A binder for this site on a MoaD/ThiS family protein faces a mixed chemical problem. Polar side chains and exposed backbone need partners in return for the water they lose, while neighbouring hydrophobic patches need a close fit. The binder is a nanobody, numbered sequentially along its chain, as is the target. All structures and binding outcomes here come from computation, not measurement.

Target sequence: MPSTKTLEILYFASLAEQAGKDAETIRFDGDTLTELYQYLHNQYGFNLATNKLAVAINHEITHWQSTIHDGDTVAFVPPCGRRLNQWQIYIKAHPPLH

Starting nanobody: EVQLVESGGGLVQAGGSLRLSCAASGFTLSDYNTYWYRQAPGKEREWVAAILAWGLTVYADSVKGRFTISRDNSKNTVYLQMNSLKPEDTAVYYCNVEDISGSGTLYNYWGQGTQVTVSS

Folding the sequences together gives this model.
Amino acid sequence: MPSTKTLEILYFASLAEQAGKDAETIRFDGDTLTELYQYLHNQYGFNLATNKLAVAINHEITHWQSTIHDGDTVAFVPPCGRRLNQWQIYIKAHPPLH
Amino acid sequence: EVQLVESGGGLVQAGGSLRLSCAASGFTLSDYNTYWYRQAPGKEREWVAAILAWGLTVYADSVKGRFTISRDNSKNTVYLQMNSLKPEDTAVYYCNVEDISGSGTLYNYWGQGTQVTVSS
């Protein structure tokens, strides 16, 4: 049963460069993070090897089989060579709720 | 050929500890994000912990502070150290590697699972 969800998407590092934006609000019919990433990959032509890509829902890193819900904030966190400074800076300003 | 083999499961009393291993062949584990899942009888499979290729570890709330995921690159093996075990931790534990290719296609690799039984 597909239902349209309104999501906020955050892009970091090379994905932000490839998408041409740091954030966007989208409507999306799929249910999982992997479906969402595939949709966005097809839209922007991401060229990052995704085996190292992390994903977060509502500011908490999670797993790729997670179900997404209306109103979720989803972040795609690519590796940052030596450290996670863009994501770490963001999380300090927007800490996850318990 | 890609293969994941879990081991280290068994019967343990509540409060005890076990260390699970996930040995990989056919690929290098440190190039991928590795996940532990578990499935109890009659329940859906649930995520337990992850170690990302670049080293970050994350845990489900139900196991934080009790379980530790780690990786030994020289043995191409990921571990799950489980302490302070409870009967509700009883499940088959699965190792999983997920790869989203450059074309956006998801590939999933699963091991056969290892049974953990925690007796009261």
């Amino acid at each position: 049963m597909p239902s349209t969800k309104t999501l906020e998407i955050l892009y970091f590092a090379s994905l932000a460069e490839q998408a041409g934006k740091d954030a966007e609000t989208i409507r999306f019919d799929g249910d999982t993070l992997t479906e969402l990433y595939q949709y966005l990959h097809n839209q922007y032509g991401f060229n990052l090897a995704t085996n190292k890509l992390a994903v977060a829902i509502n500011h908490e890193i999670t797993h790729w089989q997670s179900t997404i819900h209306d109103g979720d904030t989803v972040a795609f966190v690519p590796p940052c060579g030596r450290r996670l400074n863009q994501w770490q800076i963001y999380i300090k300003a927007h800490p996850p709720l318990h | 050929e890609v293969q994941l083999v879990e081991s280290g499961g068994g019967l343990v009393q509540a409060g005890g500890s076990l260390r699970l291993s996930c040995a990989a062949s056919g690929f290098t584990l440190s190039d991928y994000n590795t996940y532990w899942y578990r499935q109890a009888p009659g329940k859906e499979r649930e995520w337990v912990a992850a170690i990302l290729a670049w080293g970050l570890t994350v845990y489900a709330d139900s196991v934080k502070g009790r379980f530790t995921i780690s990786r030994d690159n020289s043995k191409n093996t990921v571990y799950l150290q489980m302490n302070s075990l409870k009967p509700e931790d009883t499940a088959v534990y699965y190792c999983n590697v997920e790869d989203i290719s450059g074309s956006g296609t998801l590939y999933n690799y699963w091991g056969q699972g290892t049974q953990v039984t925690v007796s009261s």

Substitutions are always in the binder, and the residues they touch belong to the target. Each variant is built on and compared with the running best, initially the starting nanobody.

Do Trp54Leu, Val58Ser and Ser101Thr reduce the binder's hold? In CDR2, Trp54 hydrogen-bonds to target Lys52's backbone and packs on Pro79, while Val58 meets Ile61. In CDR3, Ser101's backbone bonds to Thr50.

Prediction: No, the hold becomes firmer, and this becomes the running best. The pose shifts, and Leu54 nestles against target Lys52, Leu53, Ala54, Pro79 and Leu84, while Ser58 and Thr101 make only glancing contact. Leucine plausibly suits this largely hydrophobic patch, though the credit cannot be divided.

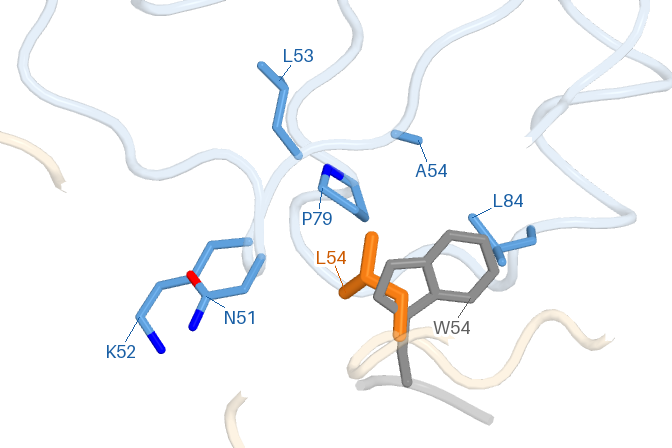
Trp54Leu beside target Leu53, Pro79 and Leu84, with the old side chain gray, the new orange and the target blue. In every panel, a dashed line is a polar contact in that particular model; the text goes by what most predictions agree on, which may be fewer bonds.

How do Glu98Phe and Asp99Asn rate: helpful, harmful or neutral? In CDR3, Glu98 hydrogen-bonds to target Thr34 and Gln65, and Asp99 to Thr50 and Asn51.

Prediction: Very harmful. Asn99 keeps similar bonds, but Phe98 only packs on target Thr34 and Trp64. Losing glutamate's polar partners is the likelier cause.

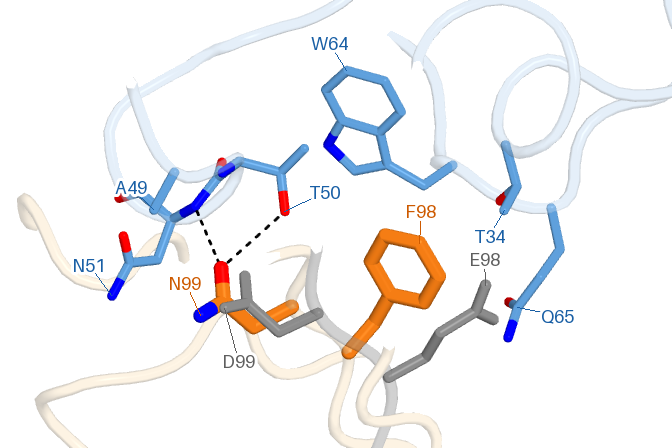
Glu98Phe and Asp99Asn near target Thr34, Thr50 and Gln65.

Would Asp31His, Leu52Thr and Glu98Tyr compromise the hold? Asp31, in CDR1, bonds through its backbone to target Asn51, Leu52 rests on His63, and Glu98 bridges Thr34 and Gln65.

Prediction: Yes, severely. No reliable pose emerges, so contacts cannot explain the loss, although Glu98 is again among the residues replaced.

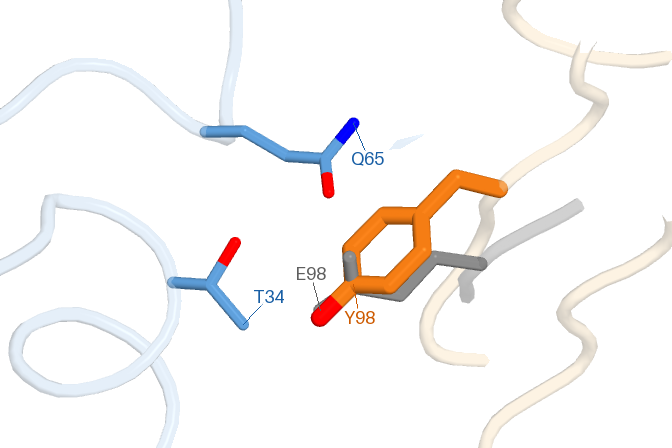
Glu98Tyr near target Thr34 and Gln65.

Do Leu56Lys and Ser103Pro loosen the grip? Leu56, in CDR2, packs on target Ile61 and Thr62, while Ser103 grazes His41.

Prediction: Yes, greatly, and the binder's placement is uncertain. Lysine may put charge against a hydrophobic surface, or proline may distort CDR3.

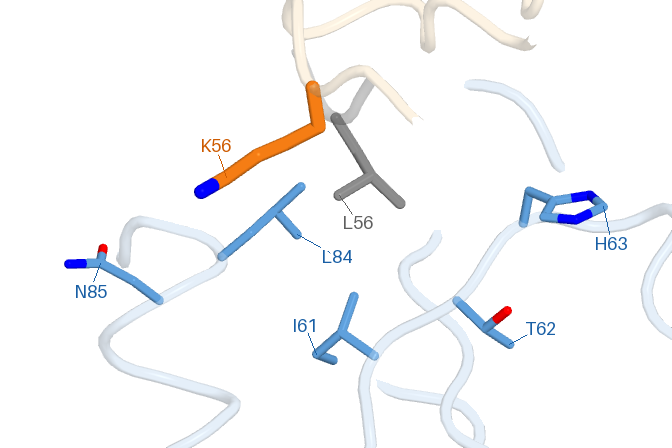
Leu56Lys near target Ile61 and Thr62.

How would you rate Leu54His, Gly104Val and Leu106Thr? Leu54 covers the patch around target Leu53, Gly104's backbone bonds to Gln38 and His41, and Leu106 brushes Thr34 and Gln38.

Prediction: They hurt badly, leaving no dependable pose. Histidine may be too polar for the patch, and valine may crowd a turn that suits glycine.

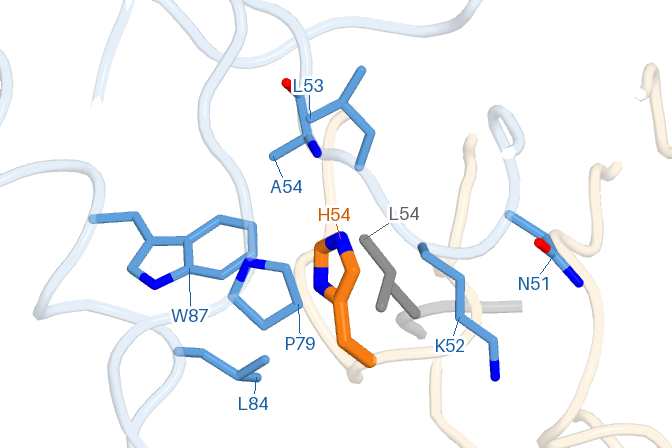
Leu54His near target Leu53, Pro79 and Leu84.

Are Leu54Tyr and Ser103Gly likely to compromise binding? Leu54 packs between target Leu53, Pro79 and their neighbours, and Ser103 just reaches His41.

Prediction: Yes, binding weakens. Tyr54 only skims target Pro79 and Asn85, while Gly103 still grazes His41. The ring apparently fails to reproduce leucine's fit.

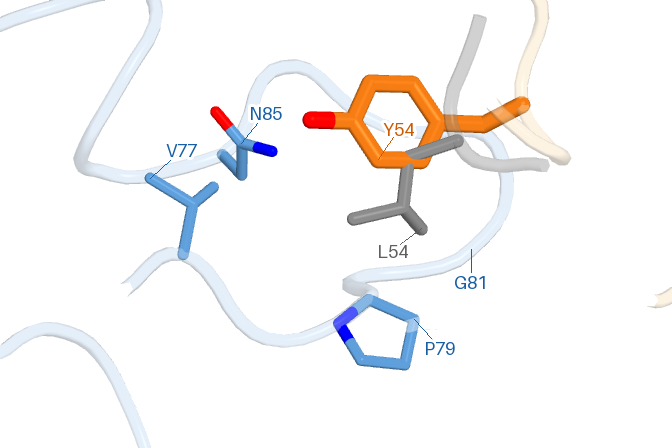
Leu54Tyr near target Pro79 and Asn85.

Do Leu54Ala and Ile100Asp reduce the hold? Leu54 occupies its hydrophobic patch. Ile100, in CDR3, packs on target Thr34, Tyr37, Gln38 and Thr50, and pairs its backbone with Thr50.

Prediction: Yes, sharply, with no trustworthy pose. Shrinking one hydrophobic side chain and charging another probably undermines both contacts.

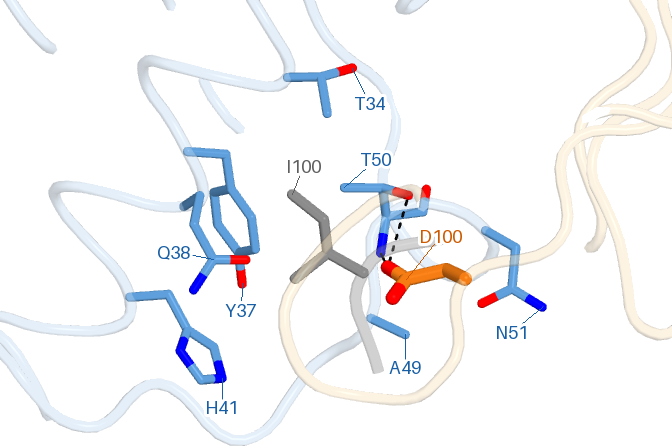
Ile100Asp near target Thr34, Tyr37 and Thr50.

Do Tyr32Phe and Asp99Gly help, hurt or change nothing? Tyr32, in CDR1, brushes target Asn51, while Asp99 hydrogen-bonds to Thr50 and Asn51's backbone.

Prediction: They help, and both carry forward. Phe32 still brushes target Asn51, and Gly99 only grazes Thr50. Lost bonds do not explain a gain, but perhaps aspartate's bonds never repaid the cost of shedding its water.

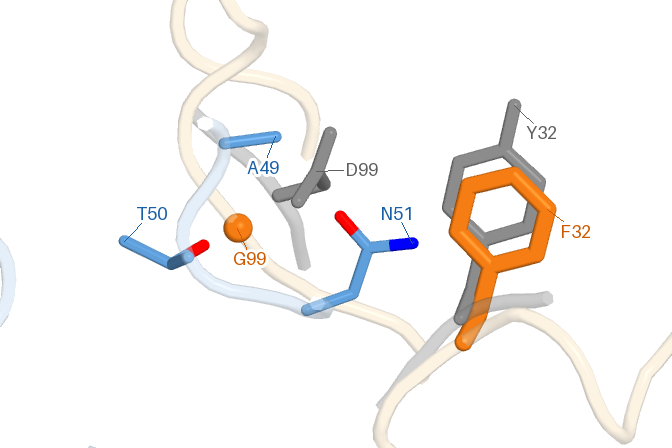
Tyr32Phe and Asp99Gly near target Thr50 and Asn51.

Would Asn33Asp and Ser103Asp weaken the grip? Asn33, in CDR1, lies against target Asn51, and Ser103 lightly touches His41.

Prediction: Unlikely; the grip stays about the same, and the running best stands. Both aspartates keep the old contacts, suggesting that these spots tolerate negative charge.

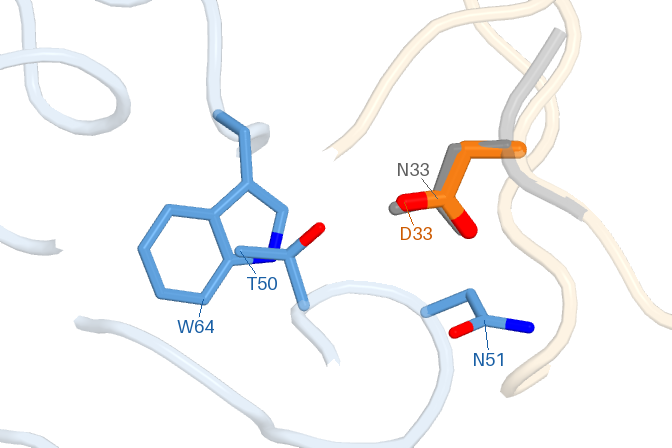
Asn33Asp near target Thr50 and Asn51.

Do Asn33Leu and Glu98Val lessen the hold? Asn33 packs on target Asn51, and Glu98 bonds to Thr34 and Gln65.

Prediction: Yes, drastically, and no pose is convincing. Neither new side chain can hydrogen-bond, probably a poor match for these polar neighbours.

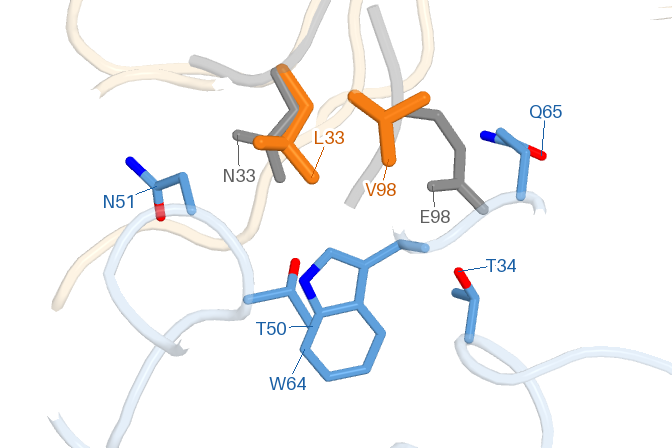
Asn33Leu and Glu98Val near target Thr34, Asn51 and Gln65.

What rating do Leu54Tyr, Ile100Thr and Gly104Leu earn? Leu54 now meets target Leu53, Ala54 and Pro79. Ile100 lies between the Thr34 helix and Thr50, and Gly104's backbone bonds to Gln38 and His41.

Prediction: Strongly harmful. The pose is unresolved, and with three contact points altered together, no one substitution can be blamed.

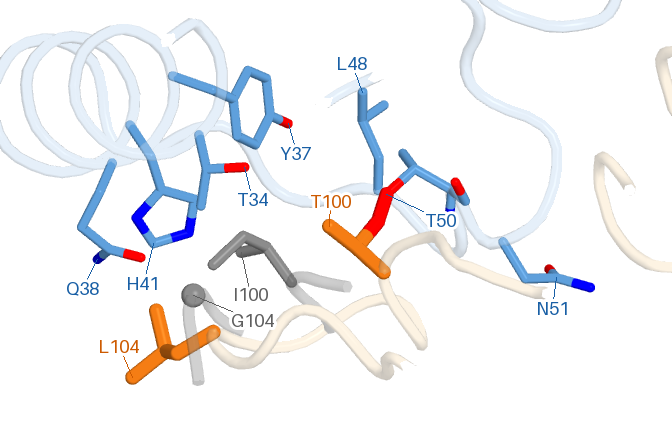
Ile100Thr and Gly104Leu near target Gln38, His41 and Thr50.

Would Phe32Tyr, Glu98Gln and Gly99Pro compromise binding? Phe32 and Gly99 skim target Asn51 and Thr50 respectively, while Glu98 links Thr34 and Gln65.

Prediction: Yes, heavily, without a credible pose. Earlier designs accommodate Tyr32, so suspicion falls on the lost charge at 98 or proline's constraint beside Ile100.

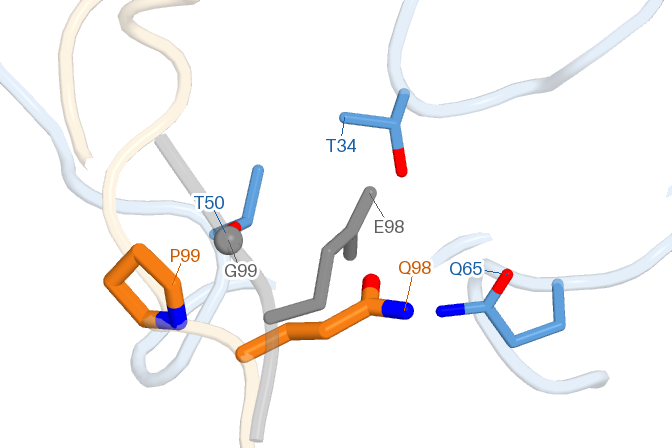
Glu98Gln and Gly99Pro near target Thr34, Thr50 and Gln65.

Do Leu56Phe, Asn96Arg and Tyr107His reduce the hold? Leu56 packs on target Thr62. In CDR3, Asn96 grazes Gln65, and Tyr107 grazes Thr50 and Asn51.

Prediction: Yes, the hold is reduced. Phe56 adds packing on target Ile61 and Leu84, and Arg96 bonds to Gln65, but His107 has no lasting contact. Lost packing by binder Asn33 and Tyr37 may offset the additions.

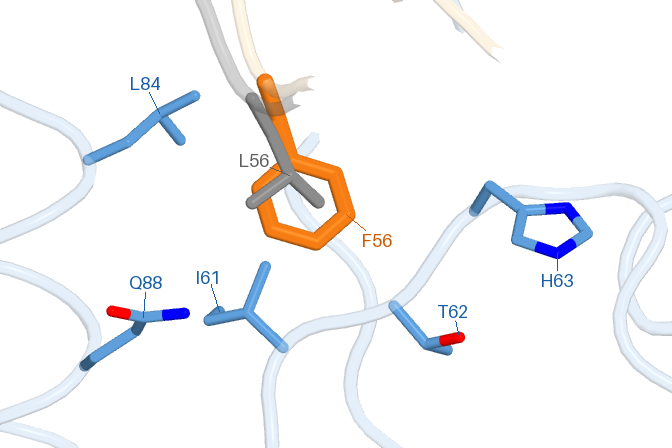
Leu56Phe near target Ile61, Thr62 and Leu84.

Are Tyr35Thr and Glu98Leu helpful, harmful or neutral? Tyr35, in CDR1, packs on target Gln65, which Glu98 hydrogen-bonds along with Thr34.

Prediction: Harmful. Thr35 bonds to target Gln65, but Leu98 merely packs there, and binder Tyr37 loses its bond to it. The rearranged network apparently cannot replace the original.

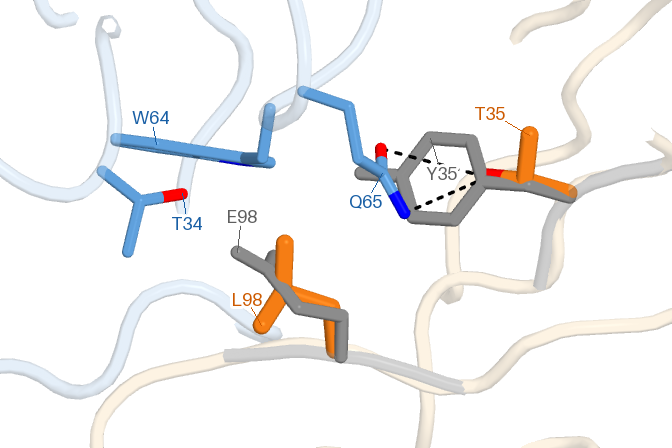
Tyr35Thr and Glu98Leu near target Thr34 and Gln65.

Would Leu54Ser, Thr101Gly and Gly102Ile loosen the grip? Leu54 sits on target Leu53, Ala54 and Pro79. Thr101 brushes His41, Leu48 and Ala49, and Gly102's backbone bonds to His41.

Prediction: Yes, considerably. Ile102 keeps that bond and reaches target Asn47, and Gly101 remains peripheral, but Ser54 makes no stable contact. Vacating the hydrophobic patch is a likely cause.

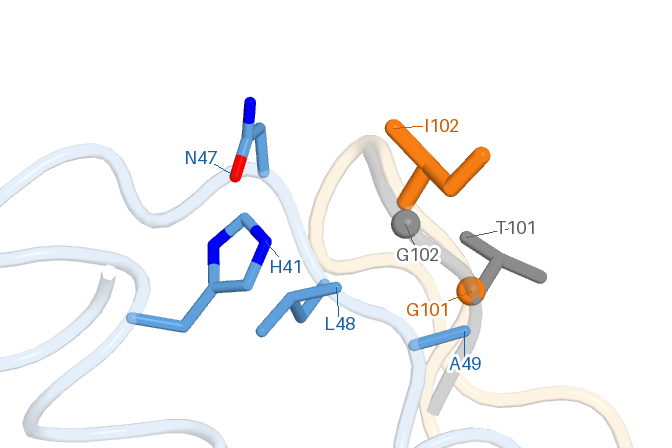
Thr101Gly and Gly102Ile near target His41, Asn47 and Ala49.

Do Ala53Ser and Gly99Thr diminish the hold? Ala53, in CDR2, packs on target Asn51, and Gly99 grazes Thr50.

Prediction: No, it tightens, giving a new running best. Ser53 keeps its contact, and Thr99 brushes target Ala49, Thr50 and Asn51. Binder Asn33 and Tyr35 gain bonds to the backbone of target Thr50 and Trp64 respectively, so the benefit may be indirect.

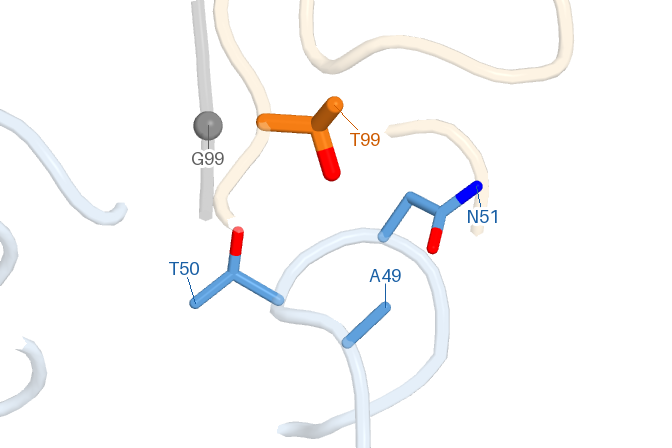
Gly99Thr near target Ala49, Thr50 and Asn51.

How do Asn33Phe, Glu98His and Thr101Leu rate? Asn33 bonds to target Thr50's backbone, Glu98 bonds to Thr34 and Gln65, and Thr101 skims His41 and Ala49.

Prediction: They hurt greatly. Phe33 packs on target Lys52, Leu53, Ala54 and Trp87, His98 meets Trp64, and Leu101 stays marginal. The new packing apparently cannot repay lost hydrogen bonds and reduced contact with target His63.

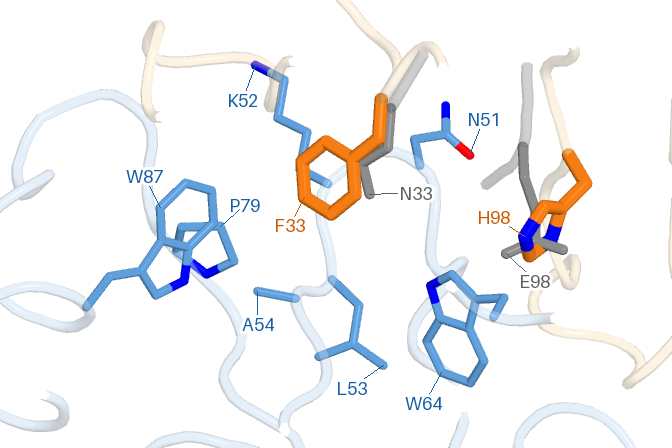
Asn33Phe and Glu98His near target Leu53, Trp64 and Trp87.

Would Ile100Leu and Gly104Asn compromise the hold? Ile100 packs on target Thr34, Gln38 and Thr50, and Gly104's backbone bonds to Gln38 and His41.

Prediction: Yes, it weakens. Leu100 trades target Thr34 for Tyr37 and keeps its backbone bonds to Thr50, whereas Asn104 only packs on His41. The missing bonds at 104 seem the likelier cost.

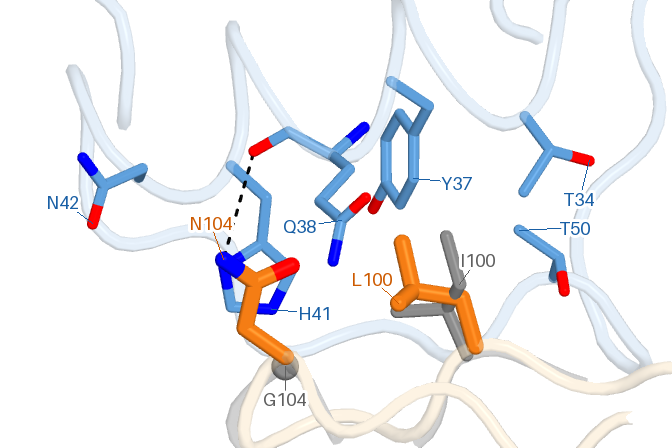
Ile100Leu and Gly104Asn near target Gln38, His41 and Thr50.

Do Gly102Ile and Gly104His reduce binding? Both glycines bond through their backbones to target His41, and Gly104 also to Gln38.

Prediction: Yes, substantially. Ile102 packs on target Leu48 and Ala49, and His104 bonds to His41 and Asn42, but the original backbone bonds disappear. Bulk probably disturbs the loop's close approach to the helix.

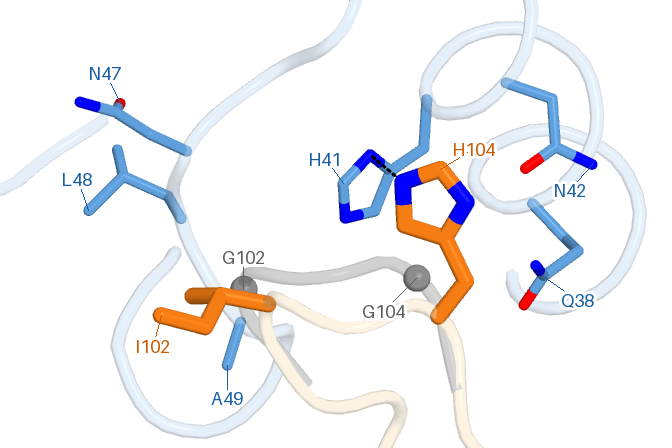
Gly102Ile and Gly104His near target His41, Asn42 and Leu48.

The overall best carries Tyr32Phe, Ala53Ser, Trp54Leu, Val58Ser, Asp99Thr and Ser101Thr. It has a confidently modelled interface and is predicted to bind far better than the start.

Final nanobody: EVQLVESGGGLVQAGGSLRLSCAASGFTLSDFNTYWYRQAPGKEREWVAAILSLGLTSYADSVKGRFTISRDNSKNTVYLQMNSLKPEDTAVYYCNVETITGSGTLYNYWGQGTQVTVSS

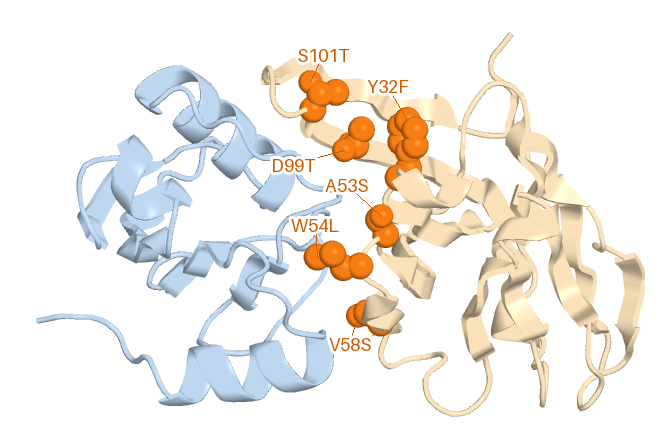
The final complex, with the target pale blue, the binder pale orange and side chains that differ from the start as orange spheres.

The predictions favor the following features, though each is inferred from substitutions made in combination. Leucine suits binder position 54, against target Leu53, Ala54 and Leu84, and also 56, against Ile61 and Thr62. Isoleucine at binder 100 supplies hydrophobic packing while its backbone pairs with target Thr50. Glutamate at binder 98 bridges target Thr34 and Gln65, and glycines at binder 102 and 104 offer their backbones to the helix bearing target His41.

Around these, binder Tyr35, Tyr37, Trp47, Ala50 and Leu52 cover target His63 and Gln65. Small polar side chains suit binder 33 and 53, and glycine or threonine suits 99. The predictions argue against replacing Glu98, enlarging the two glycines, putting small, polar or aromatic residues at 54, or giving up established hydrogen bonds merely to add bulk.